# Side-chain changes in a minibinder against a LuxR-family regulator

The binder covers a largely nonpolar surface formed by neighboring helices and their adjoining loops on the target, a LuxR-family transcriptional regulator from Pseudomonadota. All structures and outcomes described here are computed, not measured.

Target sequence: MATDLDPKLAAFSKLVACCLPALGSDDFAPALIEGLRALVPIDDASVIYYGGGDLPTLVYRETPLARGGDTMERFLGGAFLLDPFYKAAAEERRFGVFRLKELAPARFRDSEYYHSWYRNCGFTDECGFLVEVGEDAFVNVALGRLTRKRFSEAQLRTLRSVQLAVEELCRGHWTSESGSGEGIRRHLHLALDDFGSSLLTERETQVINLVLHGHSTKSVATRLGISVETVKLHRKHAYAKLEVSSQAELFYLFLDSLMSSRDYRGGDTLVSYLAKPSPPASR

Starting 91-residue minibinder: MDFLSLLKSGSGSFSFIARRPKSGSEVRVEASAFKDDDGETRYRIELEYRDEEGSESFSFEFDSPELAAQNLSLLRKLLSLYFKVEDRFSF

A model of the two together, with the target as the first chain:
Amino acid sequence: MATDLDPKLAAFSKLVACCLPALGSDDFAPALIEGLRALVPIDDASVIYYGGGDLPTLVYRETPLARGGDTMERFLGGAFLLDPFYKAAAEERRFGVFRLKELAPARFRDSEYYHSWYRNCGFTDECGFLVEVGEDAFVNVALGRLTRKRFSEAQLRTLRSVQLAVEELCRGHWTSESGSGEGIRRHLHLALDDFGSSLLTERETQVINLVLHGHSTKSVATRLGISVETVKLHRKHAYAKLEVSSQAELFYLFLDSLMSSRDYRGGDTLVSYLAKPSPPASR
Amino acid sequence: MDFLSLLKSGSGSFSFIARRPKSGSEVRVEASAFKDDDGETRYRIELEYRDEEGSESFSFEFDSPELAAQNLSLLRKLLSLYFKVEDRFSF
């Protein structure tokens, strides 16, 4: 933990002065970001709440999407499952201040998830707070750079120096809720794990799951204990069975199948998705 | 300590000081009740920080002694994370 660093008094006082008047109101998240911006340069920020086993709630977003589209709606509806910050907090129970590269697999920036999500968000670098605010409840305070400059190590140390204060402010703002293992988020995790299993072998399903999470072919091979050549073969066969020709098509097939499952009850979302009449063709 | 009861009683002001021994950095916090221009009771928390680079003050006002007490308790907790806190009271 980087909680043994003492913050500068001005930094601590500014953060507290911004946040306390806004505690318990809709102004809290923008006040928190204003306080953090006084400490380090931040080009864009968002605050996402994960609680009660529900889909994530977008609490605050500063700027309109620079790249267009409804990528936030896609994120909140299912793509969040593939976000390294979400995985770290929800699956690995890691909390604190992190850079994206500390949480993501090697070469994550080459993945379709990165290009389809982070490029559309406009971030060139990201760090943030993952704050546990209750049983099965946490907040992601996402801080981005939209320029070529990255967050420096000194800037990360500054953020870590106020980590305890940010945590207590967030806990004072968000009430704890008991989570259940039966919420919609748990069901979406099962849908991701089972995606494609009705058409694919177990090995093929494992390979495409890791590909969706942004693992390189080399990383997949290491994690599964098989050769790179074998991974490439499994991926080729899986793509043929799914009738996709690229990682982008795989990513959108997953999201489309998930979003069209109104009453998901477990199993492979492709079963019901492929049984539905096709929507009108678009070019 | 029951900040809410003391604020409601109108029995004075509260203050505490948070210090870092090595740097001499100091935060002074004072909470009190007062009457506004319409005669309504309001509550104020004043925070002054001071270090070798200078000083800065903030003031927060509340209509509710419950909200003021909650903020004061959280502020004391936040200061305790980084400073040694000494309570002072006026009665």

In the starting model, the binder's β-strands lie against the target helix bearing Leu9, Ser13 and Ala17. The binder's second helix reaches the target's Phe12, Val16 and Leu20, along with the stretch from Ser161 to Leu169. Each mutant is built on the best design so far and compared with it.

## 1. Asn71Arg

Asn71, in the binder's second helix, only grazes the target's Leu20. The Asn71Arg mutant is predicted to bind more strongly than the starting design, and the change is kept.

Arg71 packs against the target's Leu20 and Leu23 and hydrogen-bonds to the backbone of both, while the binder's Phe60 also gains contact with Leu20. Arginine probably suits this helix-to-loop junction because its long stem can cover leucines while its tip donates hydrogen bonds.

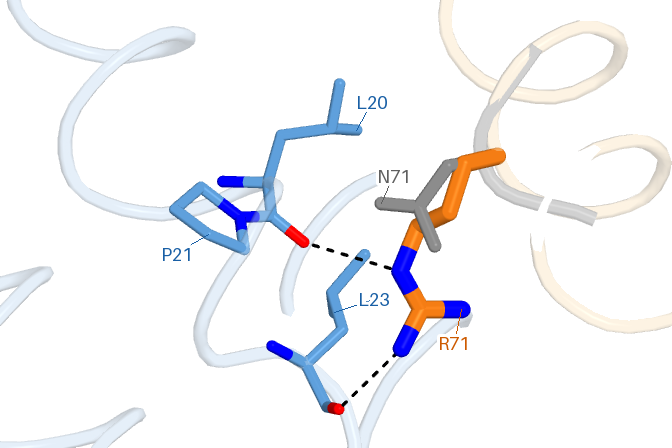
Asn71Arg near the target's Leu20, Pro21 and Leu23, with the old side chain gray, the new one orange and target residues blue. Throughout, dashed lines are the polar contacts of just the one model drawn; the text goes by what most predictions agree on, which may be fewer bonds.

## 2. Arg71Leu

This change replaces the arginine that engages the target's Leu20 and Leu23 with a shorter, nonpolar residue. Against the best design so far, the mutant is predicted to bind far more weakly, so Arg71 stays.

No reliable binding pose emerges. Leucine cannot form the side-chain hydrogen bonds, but the original asparagine managed without them, so the position may also need polarity in itself.

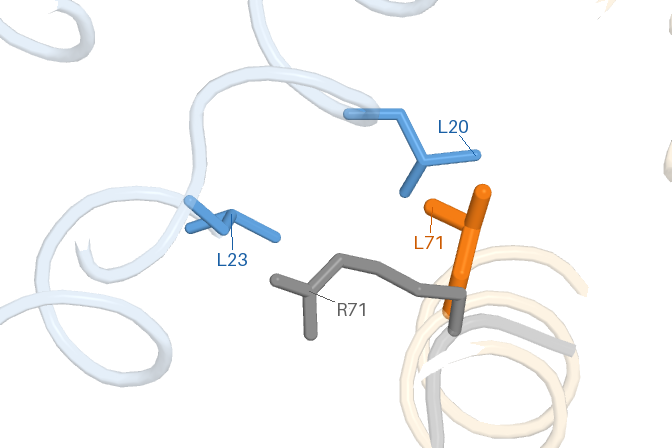
Arg71Leu laid onto the earlier design's pose, beside the target's Leu20 and Leu23.

## 3. Leu47Met

Leu47, on the binder's third strand, makes marginal contact with the target's Val16. The prediction for Leu47Met is better binding, and the change is carried forward.

Met47 rests against the target's Ser13. An unbranched, flexible side chain plausibly reaches the target helix more easily while keeping this spot nonpolar.

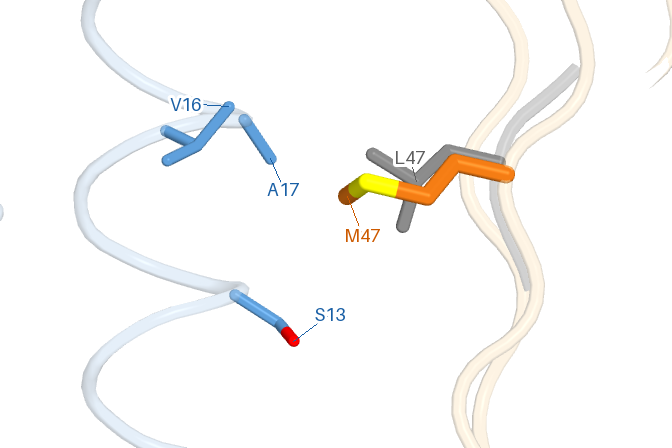
Leu47Met with the target's Ser13, Val16 and Ala17.

## 4. Arg71Phe + Leu74Trp + Tyr82Thr

All three positions lie in the binder's second helix. Arg71 and Leu74 cover the target's Leu20 and Leu23, while Tyr82 contacts its Pro7, Phe12 and Ala165 and hydrogen-bonds to the backbone of Ser161 and Ala165. If these changes are introduced, binding is expected to weaken sharply, and none is kept.

The model settles on no dependable pose. Lost hydrogen bonds, crowding by the new rings and a gap left by threonine could each contribute, and their effects cannot be separated.

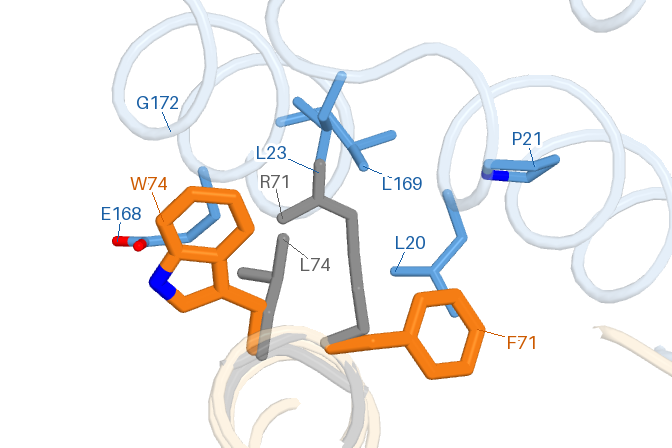
Leu74Trp and Arg71Phe laid onto the earlier design's pose, near the target's Leu20, Leu23, Glu168 and Leu169.

## 5. Phe83Met

Phe83, in the loop after the binder's second helix, lies against the target's Leu9 and Phe12. With Phe83Met, the modelled complex seems more tightly bound, and this mutant becomes the best design so far.

Met83 keeps the Leu9 contact but gives up Phe12, so the contacts alone do not explain the gain. A flexible chain may fit beside the neighboring residues more comfortably than a rigid ring.

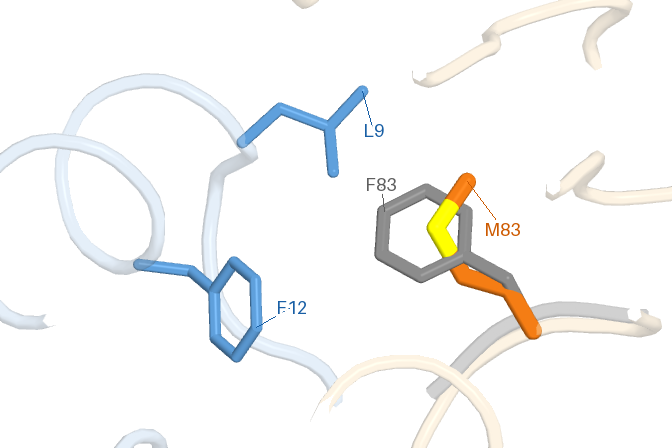
Phe83Met with the target's Leu9 and Phe12.

## 6. Arg71Ile

Isoleucine replaces the binder's Arg71, which packs against and hydrogen-bonds to the target's Leu20 and Leu23. The computed association is much weaker than in the best design so far, and the change is dropped.

As with leucine, no pose can be assigned with confidence. Despite the target's nearby leucines, a purely nonpolar residue seems a poor match, perhaps because it leaves backbone groups without a polar partner.

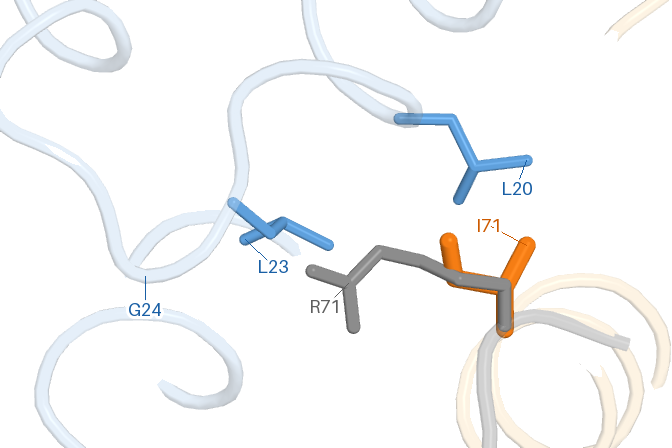
Arg71Ile laid onto the earlier design's pose, near the target's Leu20, Leu23 and Gly24.

## 7. Arg50Phe + Phe58Leu + Phe60Asp

Arg50, on the binder's third strand, brushes the target's Leu9. On the fourth strand, Phe58 covers the target's Ser13 and Ala17, and Phe60 covers Ala17, Leu20 and Pro21. This mutant's predicted binding is far weaker than that of the best design so far, and it is set aside.

Phe50 finds no lasting contact, Leu58 shifts to the target's Ala17, Leu20 and Pro21, and Asp60 scarcely reaches Pro21. The binder's Leu74 gains the target's Glu168, but Met47 loses Ser13. Trading rings for a smaller residue and a charge probably covers this nonpolar face poorly, although no single change is isolated.

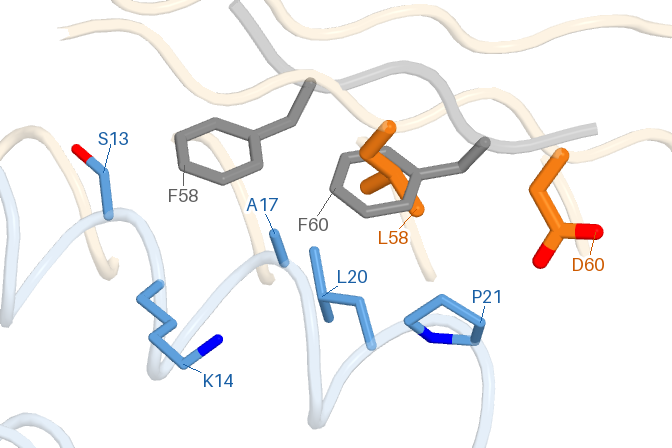
Phe58Leu and Phe60Asp with the target's Ser13, Ala17, Leu20 and Pro21.

## 8. Phe58Ile + Phe60Arg + Lys77Glu

The binder's Phe58 and Phe60 span the target helix from Ser13 to Pro21, and Lys77, in its second helix, forms a salt bridge with the target's Glu168. Compared with the best design so far, this mutant is expected to bind much more weakly and is not retained.

Its placement on the target is uncertain. Glu77 would face a like charge, and both aromatic rings are gone. Either could be costly, and the blame cannot be divided.

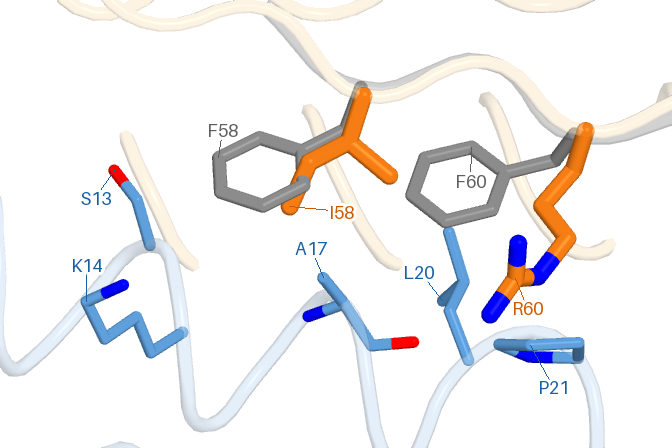
Phe60Arg and Phe58Ile laid onto the earlier design's pose, with the target's Ser13, Ala17, Leu20 and Pro21.

## 9. Tyr82Arg

The binder's Tyr82 bridges the target's helices, touching Pro7, Phe12 and Ala165 and hydrogen-bonding to the backbone of Ser161 and Ala165. The forecast for Tyr82Arg is far worse binding, so tyrosine remains.

No convincing pose is found. Arginine can donate hydrogen bonds, but it presumably cannot replace a neutral ring that fills a nonpolar space and positions a hydroxyl at the backbone.

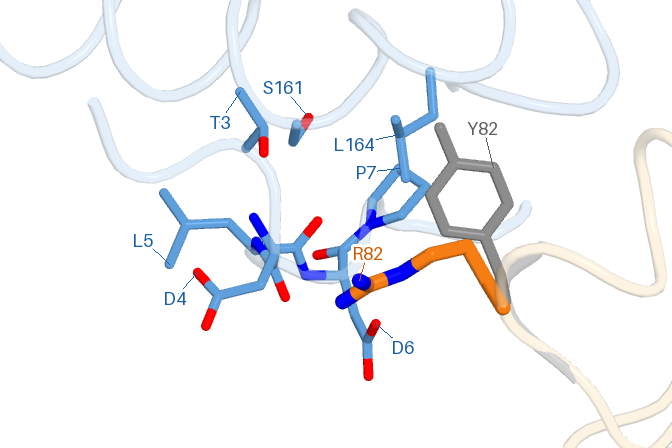
Tyr82Arg laid onto the earlier design's pose, near the target's Asp6, Pro7, Ser161 and Leu164.

## 10. Glu53Asp

Glu53 sits in a binder loop without persistent target contact. If it is shortened to aspartate, predicted binding stays about the same, and the change is not adopted here.

Asp53 likewise stays clear of the target. Keeping the same charge outside the interface probably disturbs little.

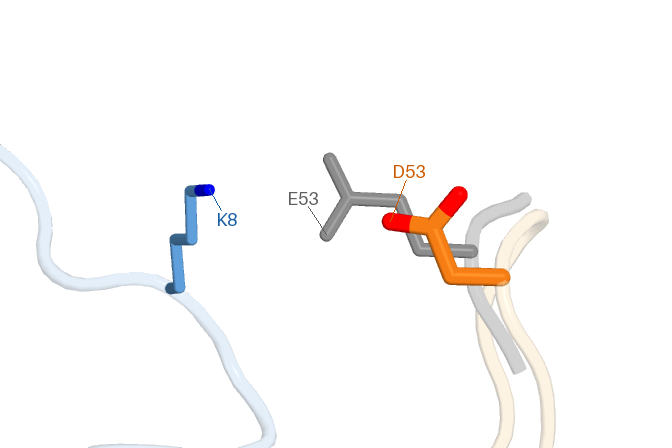
Glu53Asp with the target's Lys8.

## 11. Phe14Tyr + Arg20Phe + Tyr49Phe

On the binder's first strand, Phe14 has no stable target contact, and Arg20 hydrogen-bonds to the backbone of the target's Pro7. Tyr49, on the third strand, covers the target's Leu9, Ala10 and Ser13. With these changes, the modelled complex seems far more loosely bound, and they are discarded.

Tyr14 remains out of contact, Phe20 merely skims Leu9, and Phe49 moves to the target's Phe12 and Ser13. The binder's Asp51 gains the target's Leu5 and a backbone hydrogen bond to Asp6, and Met47 trades Ser13 for Val16. Meanwhile, the binder's Val27 loses Leu9 and Leu78 loses Val16. Removing the polar groups at positions 20 and 49 may unsettle this edge, though neither is tested alone here.

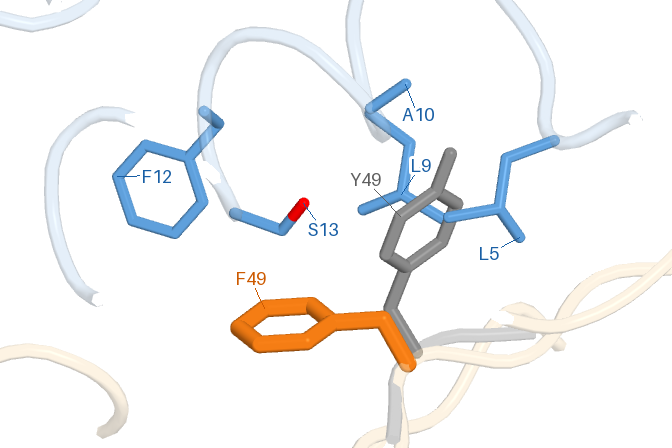
Tyr49Phe with the target's Leu9, Ala10, Phe12 and Ser13.

## 12. Leu75Glu

Leu75, in the binder's second helix, rests on the target's Leu20. In the Leu75Glu mutant, the predicted interaction is much weaker than in the best design so far, so leucine is kept.

The model yields no trustworthy pose. Burying a carboxylate among nonpolar side chains is a likely penalty.

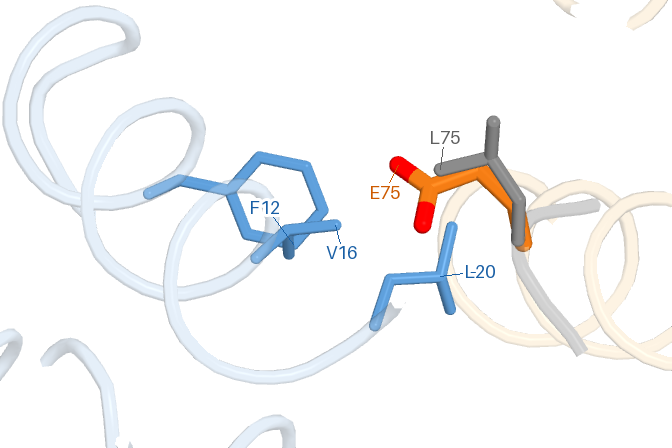
Leu75Glu laid onto the earlier design's pose, near the target's Phe12, Val16 and Leu20.

## 13. Glu30Lys + Glu53Asp + Pro65Ala

Glu30 is on the binder's second strand, Glu53 in a loop and Pro65 in the second helix, and none consistently touches the target. This mutant's computed binding is stronger than that of the best design so far, and all three changes are carried forward.

The new residues make no regular target contact either, although the binder's Met47 now also reaches the target's Val16. The effect is probably indirect, through the binder's shape or charge. Glu53Asp alone made little difference, which points to the other changes or to the combination.

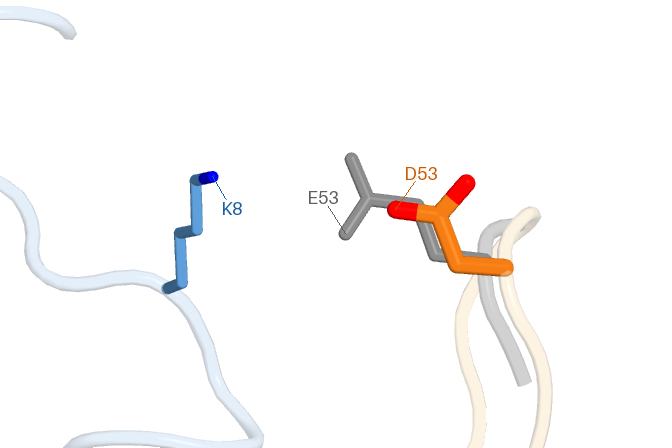
Glu53Asp, one of this mutant's changes, with the target's Lys8.

## 14. Arg20Leu

The binder's Arg20 hydrogen-bonds to the backbone of the target's Pro7 and lies against Leu9. Relative to the best design so far, Arg20Leu is predicted to bind more weakly and is not taken up.

The new leucine touches the target's Asp6 instead. The binder's Tyr82 exchanges Pro7 for Leu5, and Met47 loses Val16. The missing hydrogen bond, which phenylalanine also could not supply, may help hold the target's N-terminal loop in place.

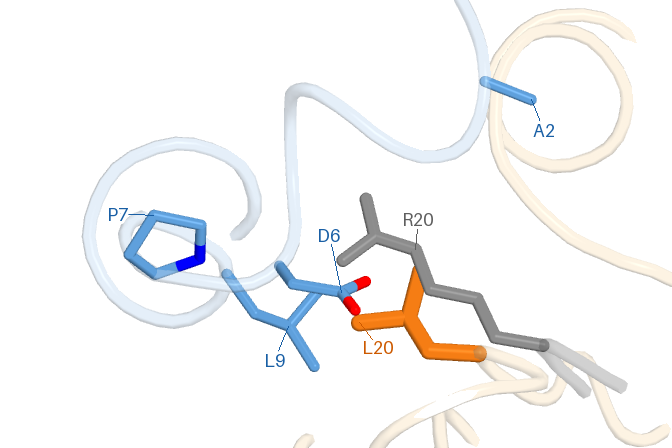
Arg20Leu with the target's Asp6, Pro7 and Leu9.

## 15. Leu79Ile

Leu79, in the binder's second helix, contacts the target's Phe12. The expectation for Leu79Ile is worse binding, and Leu79 stays.

Ile79 still touches Phe12, but the binder's Met47 loses the target's Val16. Branching closer to the backbone suits helices less well and may disturb nearby packing.

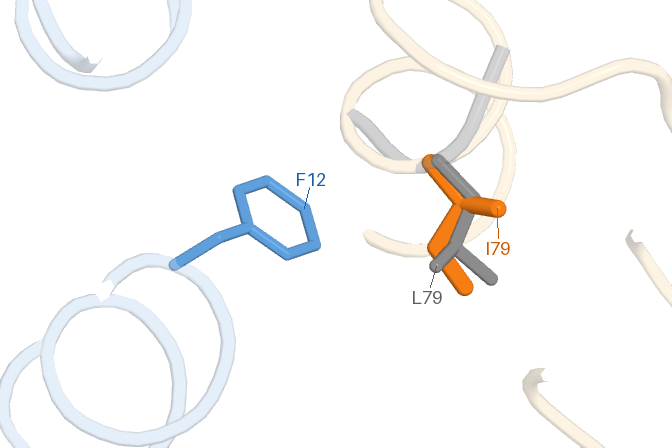
Leu79Ile with the target's Phe12.

## Final design and what the predictions favor

The best design overall is mutant 13, carrying Glu30Lys + Leu47Met + Glu53Asp + Pro65Ala + Asn71Arg + Phe83Met. It is predicted to bind far better than the starting design, with a confidently modelled interface.

Final sequence: MDFLSLLKSGSGSFSFIARRPKSGSEVRVKASAFKDDDGETRYRIEMEYRDEDGSESFSFEFDSAELAAQRLSLLRKLLSLYMKVEDRFSF

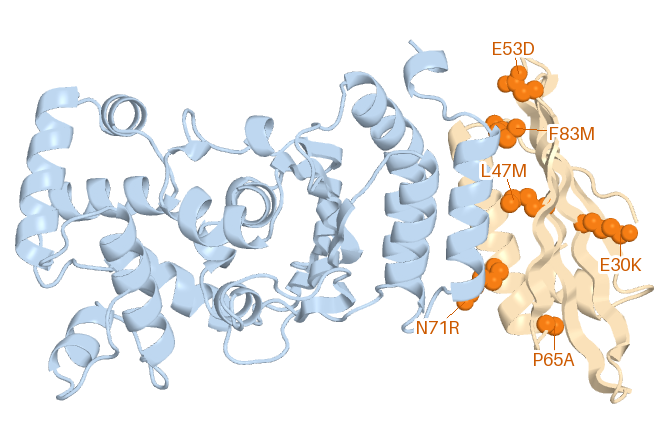
The whole final complex, with the target pale blue, the binder pale orange and side chains that differ from the start as orange spheres.

The predictions favor a nonpolar center edged by polar anchors. In the binder's helix, leucines at 74, 78, 79 and 81 cover the target's Phe12, Val16, Leu20, Leu23 and the patch around Ala165. Flexible methionines are preferred at 47 and 83. Tyr49, Phe58 and Phe60 cover the target helix from Leu9 to Pro21, though they were changed only in combinations.

The best-supported anchors are the binder's Arg71, Tyr82 and, with a smaller predicted effect, Arg20, each hydrogen-bonded to target backbone. Lys77 pairs with the target's Glu168, but its contribution is not isolated. The predictions argue against nonpolar replacements for either arginine, glutamate at 75, arginine at 82 and isoleucine at 79.